# Substitutions in a minibinder against an SgcJ/EcaC family oxidoreductase

Target, an SgcJ/EcaC family oxidoreductase from Streptomycetaceae: MNSVNSTAETQIRGLWDAMRSAWATGDAEAFAAVFTENCDFTTVRGERMRGRSDISESHGRLFRSTYRSTRLDTVIRSIRYLCPDLATVIVESTVTAFDGAALVGTHALAVVERTTVSGTETWQITAFHNMVPIRMPAP

Starting minibinder, 63 residues: GLSPEQRRRLSTAERLLREAIDSYNRVSNDGDASDDERKDAKSGLEMLIFILRHAERDARAEA

The binder's first helix lay against the target stretch from Asp99 to Leu103. Its second helix ran from the target's Arg61 and Arg64, past the Ser65–Tyr67 loop and a patch around Val44, Arg45 and Val132, to Arg135. All structures and binding effects described here were computed, not measured.

Each design was compared with the template, meaning the best design up to that point. Substitutions were carried forward only where stated.

## 1. S43A

S43A raised predicted affinity over the starting design. In the binder's second helix, Ser43 had rested against target Arg61, whereas alanine only grazed Arg61 and Leu62. Binder Asp36 also gained a salt bridge to Arg61, which may have helped, as may alanine's preference for helices. This design became the template.

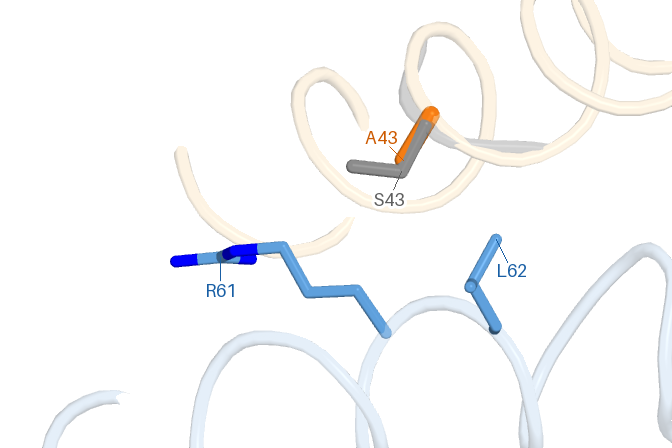
S43A near target Arg61 and Leu62, with the old side chain gray, the new one orange and target residues blue. Dashes in these pictures mark polar contacts in a single prediction; some don't hold up in repeat predictions, and the text doesn't count them.

## 2. F50N

With F50N, predicted affinity was far lower. Binder Phe50 had covered target Val44, Arg45 and Val132, and the variant could not be placed reliably on the target. A small polar amide probably could not replace an aromatic ring on this largely nonpolar patch.

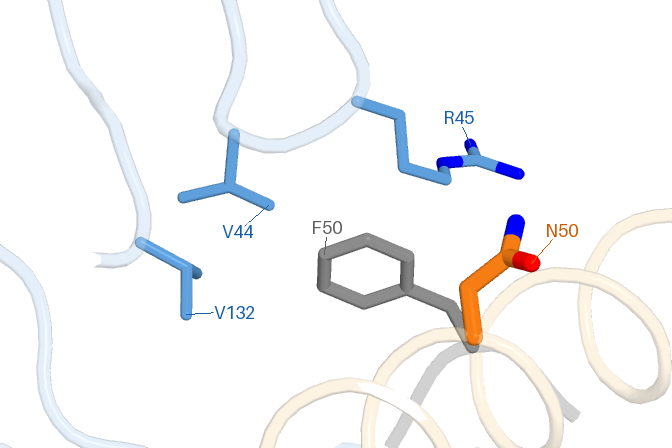
F50N laid onto the template's pose, with target Val44, Arg45 and Val132.

## 3. L45M

L45M underperformed the template in silico. Both side chains only brushed target Thr66, but contacts shifted elsewhere. Binder Tyr24 and Gly44 picked up target Ser65, while binder Arg9 and Thr12 lost their hydrogen bonds to the target's Leu103 backbone and Asp99, respectively. The cost may therefore have come from a loosened first helix.

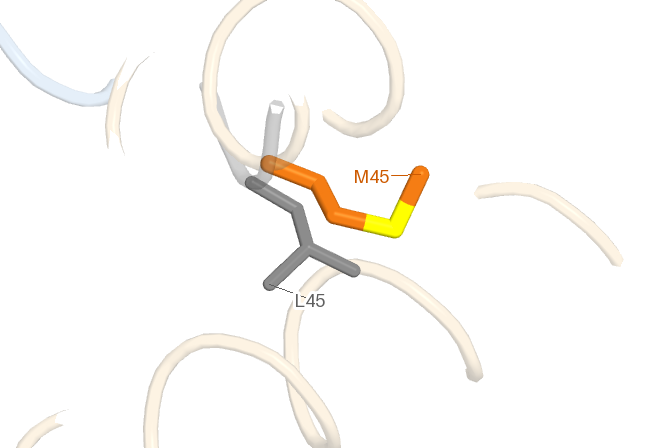
L45M, with no target residue close enough to draw.

## 4. D40Q

Predicted affinity fell sharply with D40Q. Binder Asp40, early in the second helix, had formed salt bridges with target Arg61 and Arg64 and a backbone hydrogen bond to Ser65. No dependable bound arrangement emerged with neutral glutamine, suggesting that the arginine pair needed a negative partner.

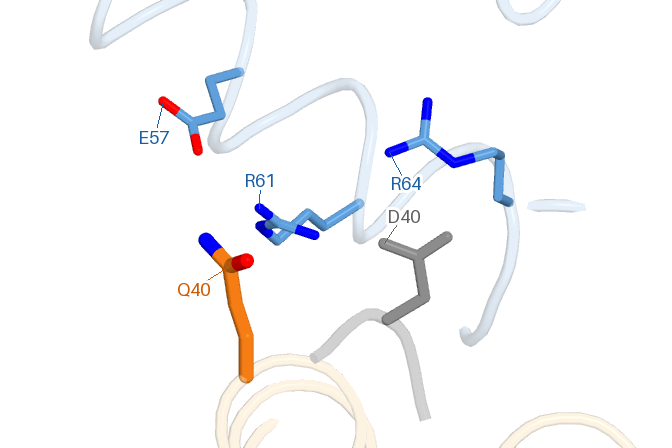
D40Q laid onto the template's pose, with target Glu57, Arg61 and Arg64.

## 5. D36E+E46D

The pair D36E+E46D outperformed the template in silico. Binder position 36 kept its salt bridge to target Arg61, although the longer glutamate approached the target's like-charged Glu57. Binder position 46 still paired with target Arg45, and binder Ala43 settled against Arg61. Neither substitution was tested alone, so neither could take the credit. Both were carried forward.

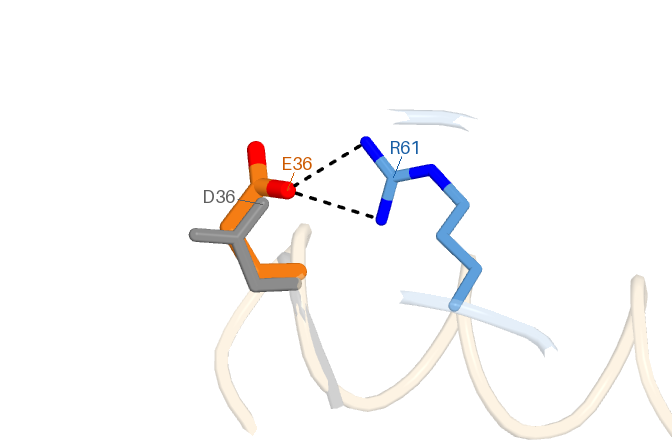
D36E beside target Arg61.

## 6. R9H

R9H gave a much lower predicted affinity. In the binder's first helix, Arg9 had leaned on target Leu103 and hydrogen-bonded to its backbone. Histidine made these contacts with Ala102 instead, while binder Arg8 and Thr12 lost their packing against target Ala101 and Asp99, respectively. The shorter side chain probably lacked the necessary reach.

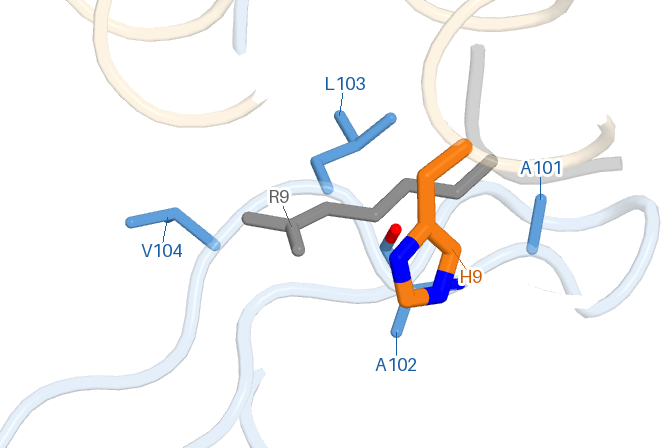
R9H with target Ala101, Ala102, Leu103 and Val104.

## 7. L48M

L48M outperformed the template by a wide margin in silico and was carried forward. Both leucine and methionine lay against target Thr66 from the binder's second helix. The flexible, unbranched methionine may have fitted that loop more closely, but the contacts alone did not explain the gain.

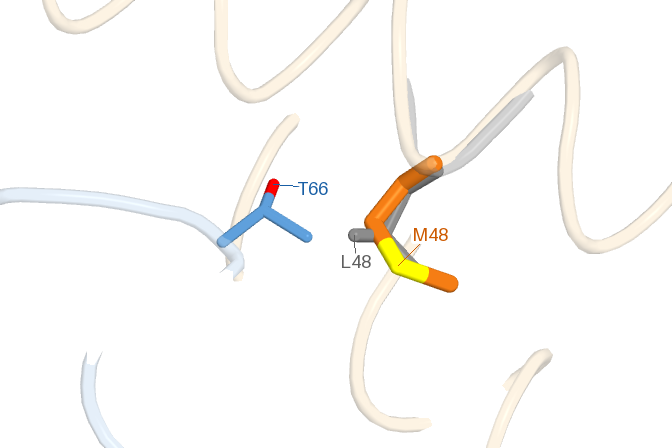
L48M beside target Thr66.

## 8. T12M

In silico, T12M underperformed by a large margin. Binder Thr12 had hydrogen-bonded to target Asp99 and nestled against Asp99, Ala101 and Leu103. Methionine met only Ala97 and Ala101, and binder Arg9 lost its hydrogen bond to the target's Ala102 backbone and its packing with Leu103. Both the missing hydroxyl and the extra bulk may have mattered.

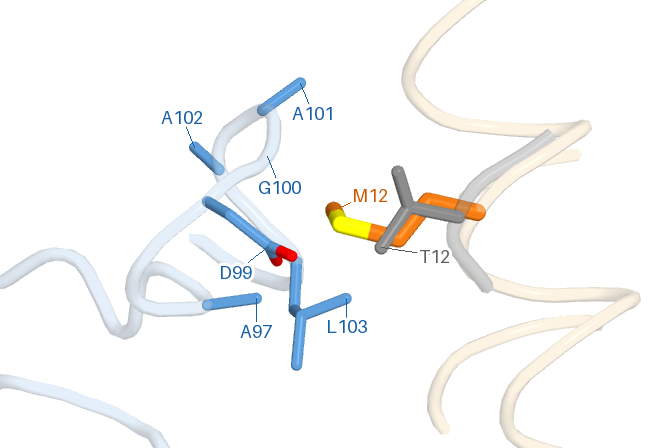
T12M with target Ala97 and Asp99 through Leu103.

## 9. D35E

D35E left predicted affinity about the same. Neither acid made a lasting target contact from this position near the start of the second helix.

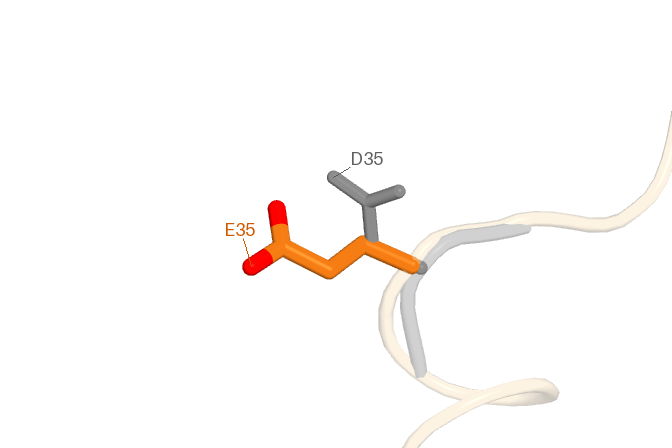
D35E, with no target residue within drawing range.

## 10. R8F

R8F performed on a par with the template in silico. Binder Arg8 had only skimmed target Ala101, whereas phenylalanine lay across Asp99, Gly100 and Ala101. The added contact brought no evident benefit, and the template kept arginine.

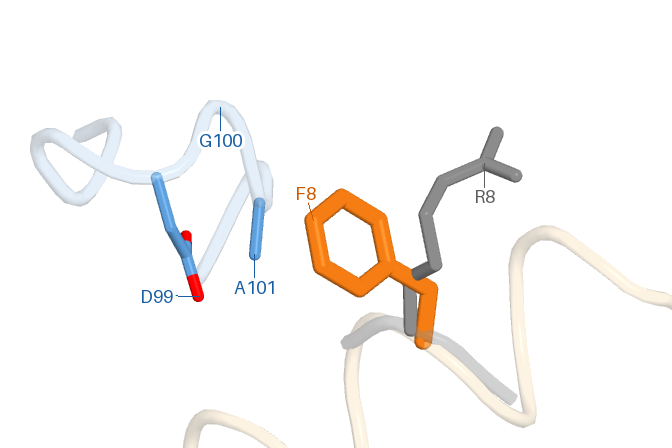
R8F with target Asp99, Gly100 and Ala101.

## 11. R57L

Predicted affinity was lower with R57L. Late in the second helix, binder Arg57 had lightly touched target Ile134, while leucine found no steady partner. Binder Asp58 gained a salt bridge to target Arg135, so the contacts offered no clear reason for the decline.

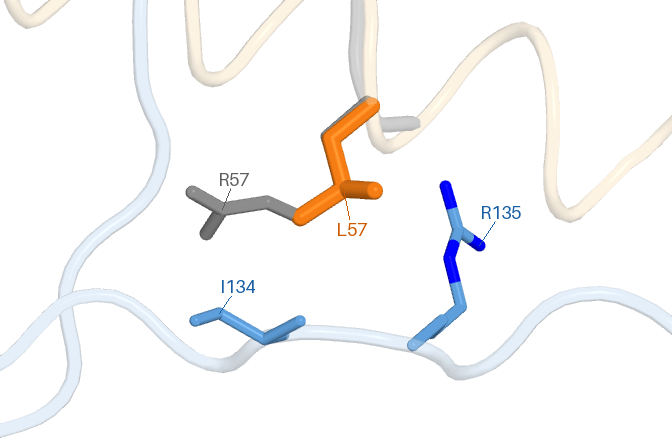
R57L near target Ile134 and Arg135.

## 12. S34T

S34T made no appreciable difference to predicted affinity. The position sat in the loop joining the binder's helices, where neither serine nor threonine consistently met the target.

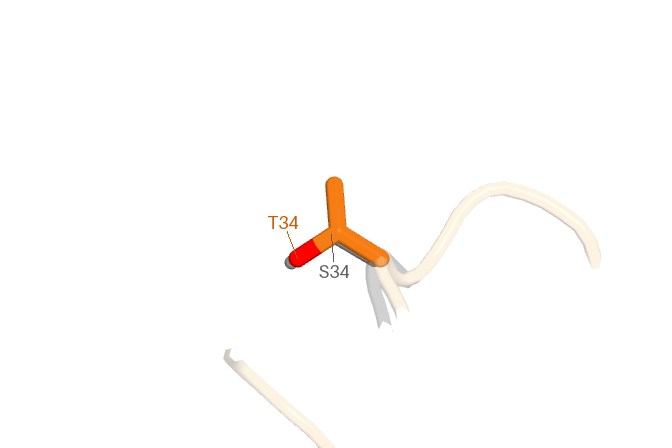
S34T, with no target residue near enough to show.

## 13. R18K

With R18K, predicted affinity was essentially unchanged. The substitution preserved a positive charge on the first helix, and neither side chain held a target contact.

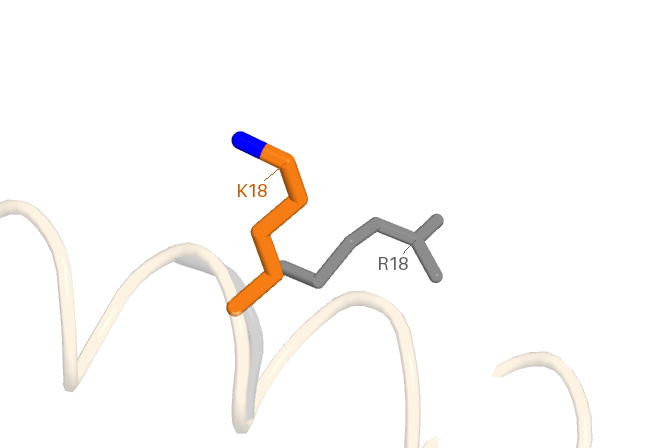
R18K, with no target residue close enough to appear.

## 14. R53G

R53G underperformed in silico. Neither residue engaged the target steadily, so contacts did not account for the result. Glycine favors helices poorly and may have destabilized the second helix near binder Phe50 and His54.

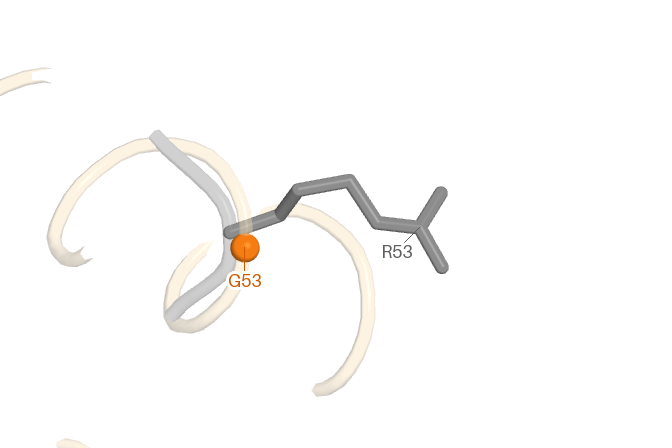
R53G, with no target residue in drawing distance.

## 15. R9K

R9K lowered predicted affinity. In this template, binder Arg9 hydrogen-bonded to the backbone of target Ala102 and Leu103, whereas lysine made only glancing contact with Ala101 through Leu103. Taken with R9H, this suggested that arginine's long reach and guanidinium group mattered beyond positive charge alone.

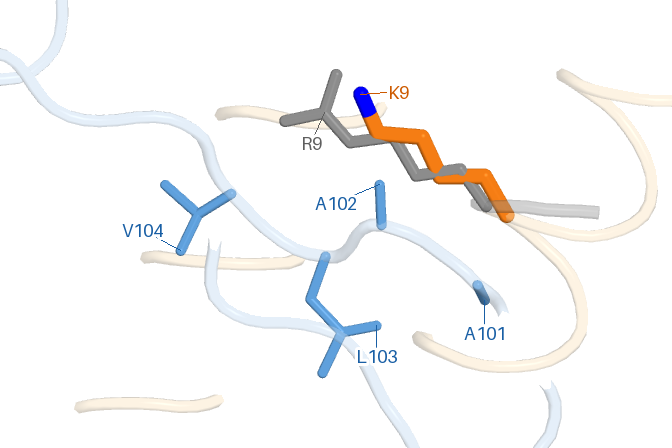
R9K with target Ala101, Ala102, Leu103 and Val104.

## 16. L16A

The L16A design had lower predicted affinity than the template. Binder Leu16 had pressed against target Leu103, which alanine did not reach. Binder Arg9 and Thr12 also stopped packing there, so leucine probably helped seat the first helix on this hydrophobic side chain.

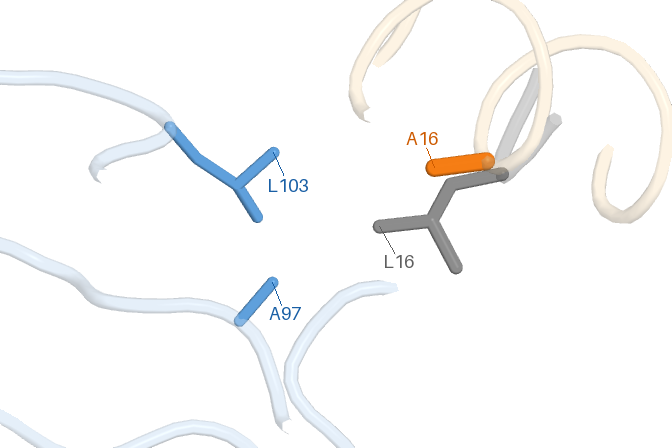
L16A near target Ala97 and Leu103.

## 17. D40E

D40E roughly matched the template in silico and was not kept. Glutamate still lay against target Arg61 and Arg64 and paired with Arg64, but lost the Arg61 salt bridge and the backbone hydrogen bond to Ser65. Binder Glu36 gained a salt bridge to Arg64, perhaps compensating. Set beside D40Q, this implied that charge mattered more than length.

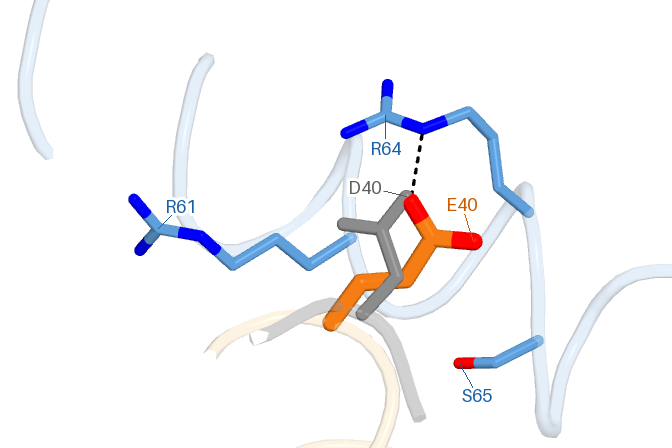
D40E with target Arg61, Arg64 and Ser65.

## The final design

The best design was design 7, carrying D36E+S43A+E46D+L48M. Its predicted affinity was far higher than that of the start, and its interface was modelled with confidence.

Final sequence: GLSPEQRRRLSTAERLLREAIDSYNRVSNDGDASDEERKDAKAGLDMMIFILRHAERDARAEA

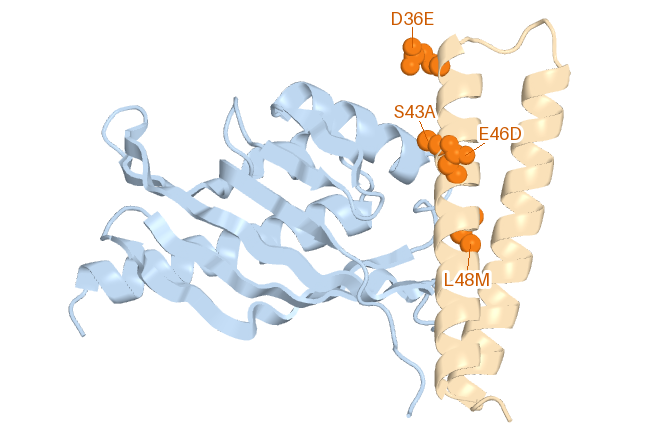
The final complex, with the target pale blue, the binder pale orange and side chains that differ from the start as orange spheres.

## What the predictions favored

On the binder's first helix, the predictions favored arginine at position 9 to bond with the target's Ala102–Leu103 backbone, a compact hydrogen-bonding threonine at 12 for target Asp99, and a hydrophobic side chain as large as leucine at 16 for target Leu103.

On the second helix, they favored an acid at 40 facing target Arg61 and Arg64, alanine over serine at 43, methionine at 48 against target Thr66, and phenylalanine at 50 over target Val44, Arg45 and Val132. Binder Glu36 and Asp46 were supported only as a pair. Binder Met47, Ile51 and His54 also packed into the interface but were never varied.

The predictions argued against neutralizing binder position 40, putting a small polar residue at 50, replacing Arg9 with histidine or lysine, enlarging 12 or shrinking 16. Methionine at 45, glycine at 53 and leucine at 57 were also disfavored, even though those positions made little or no contact with the target.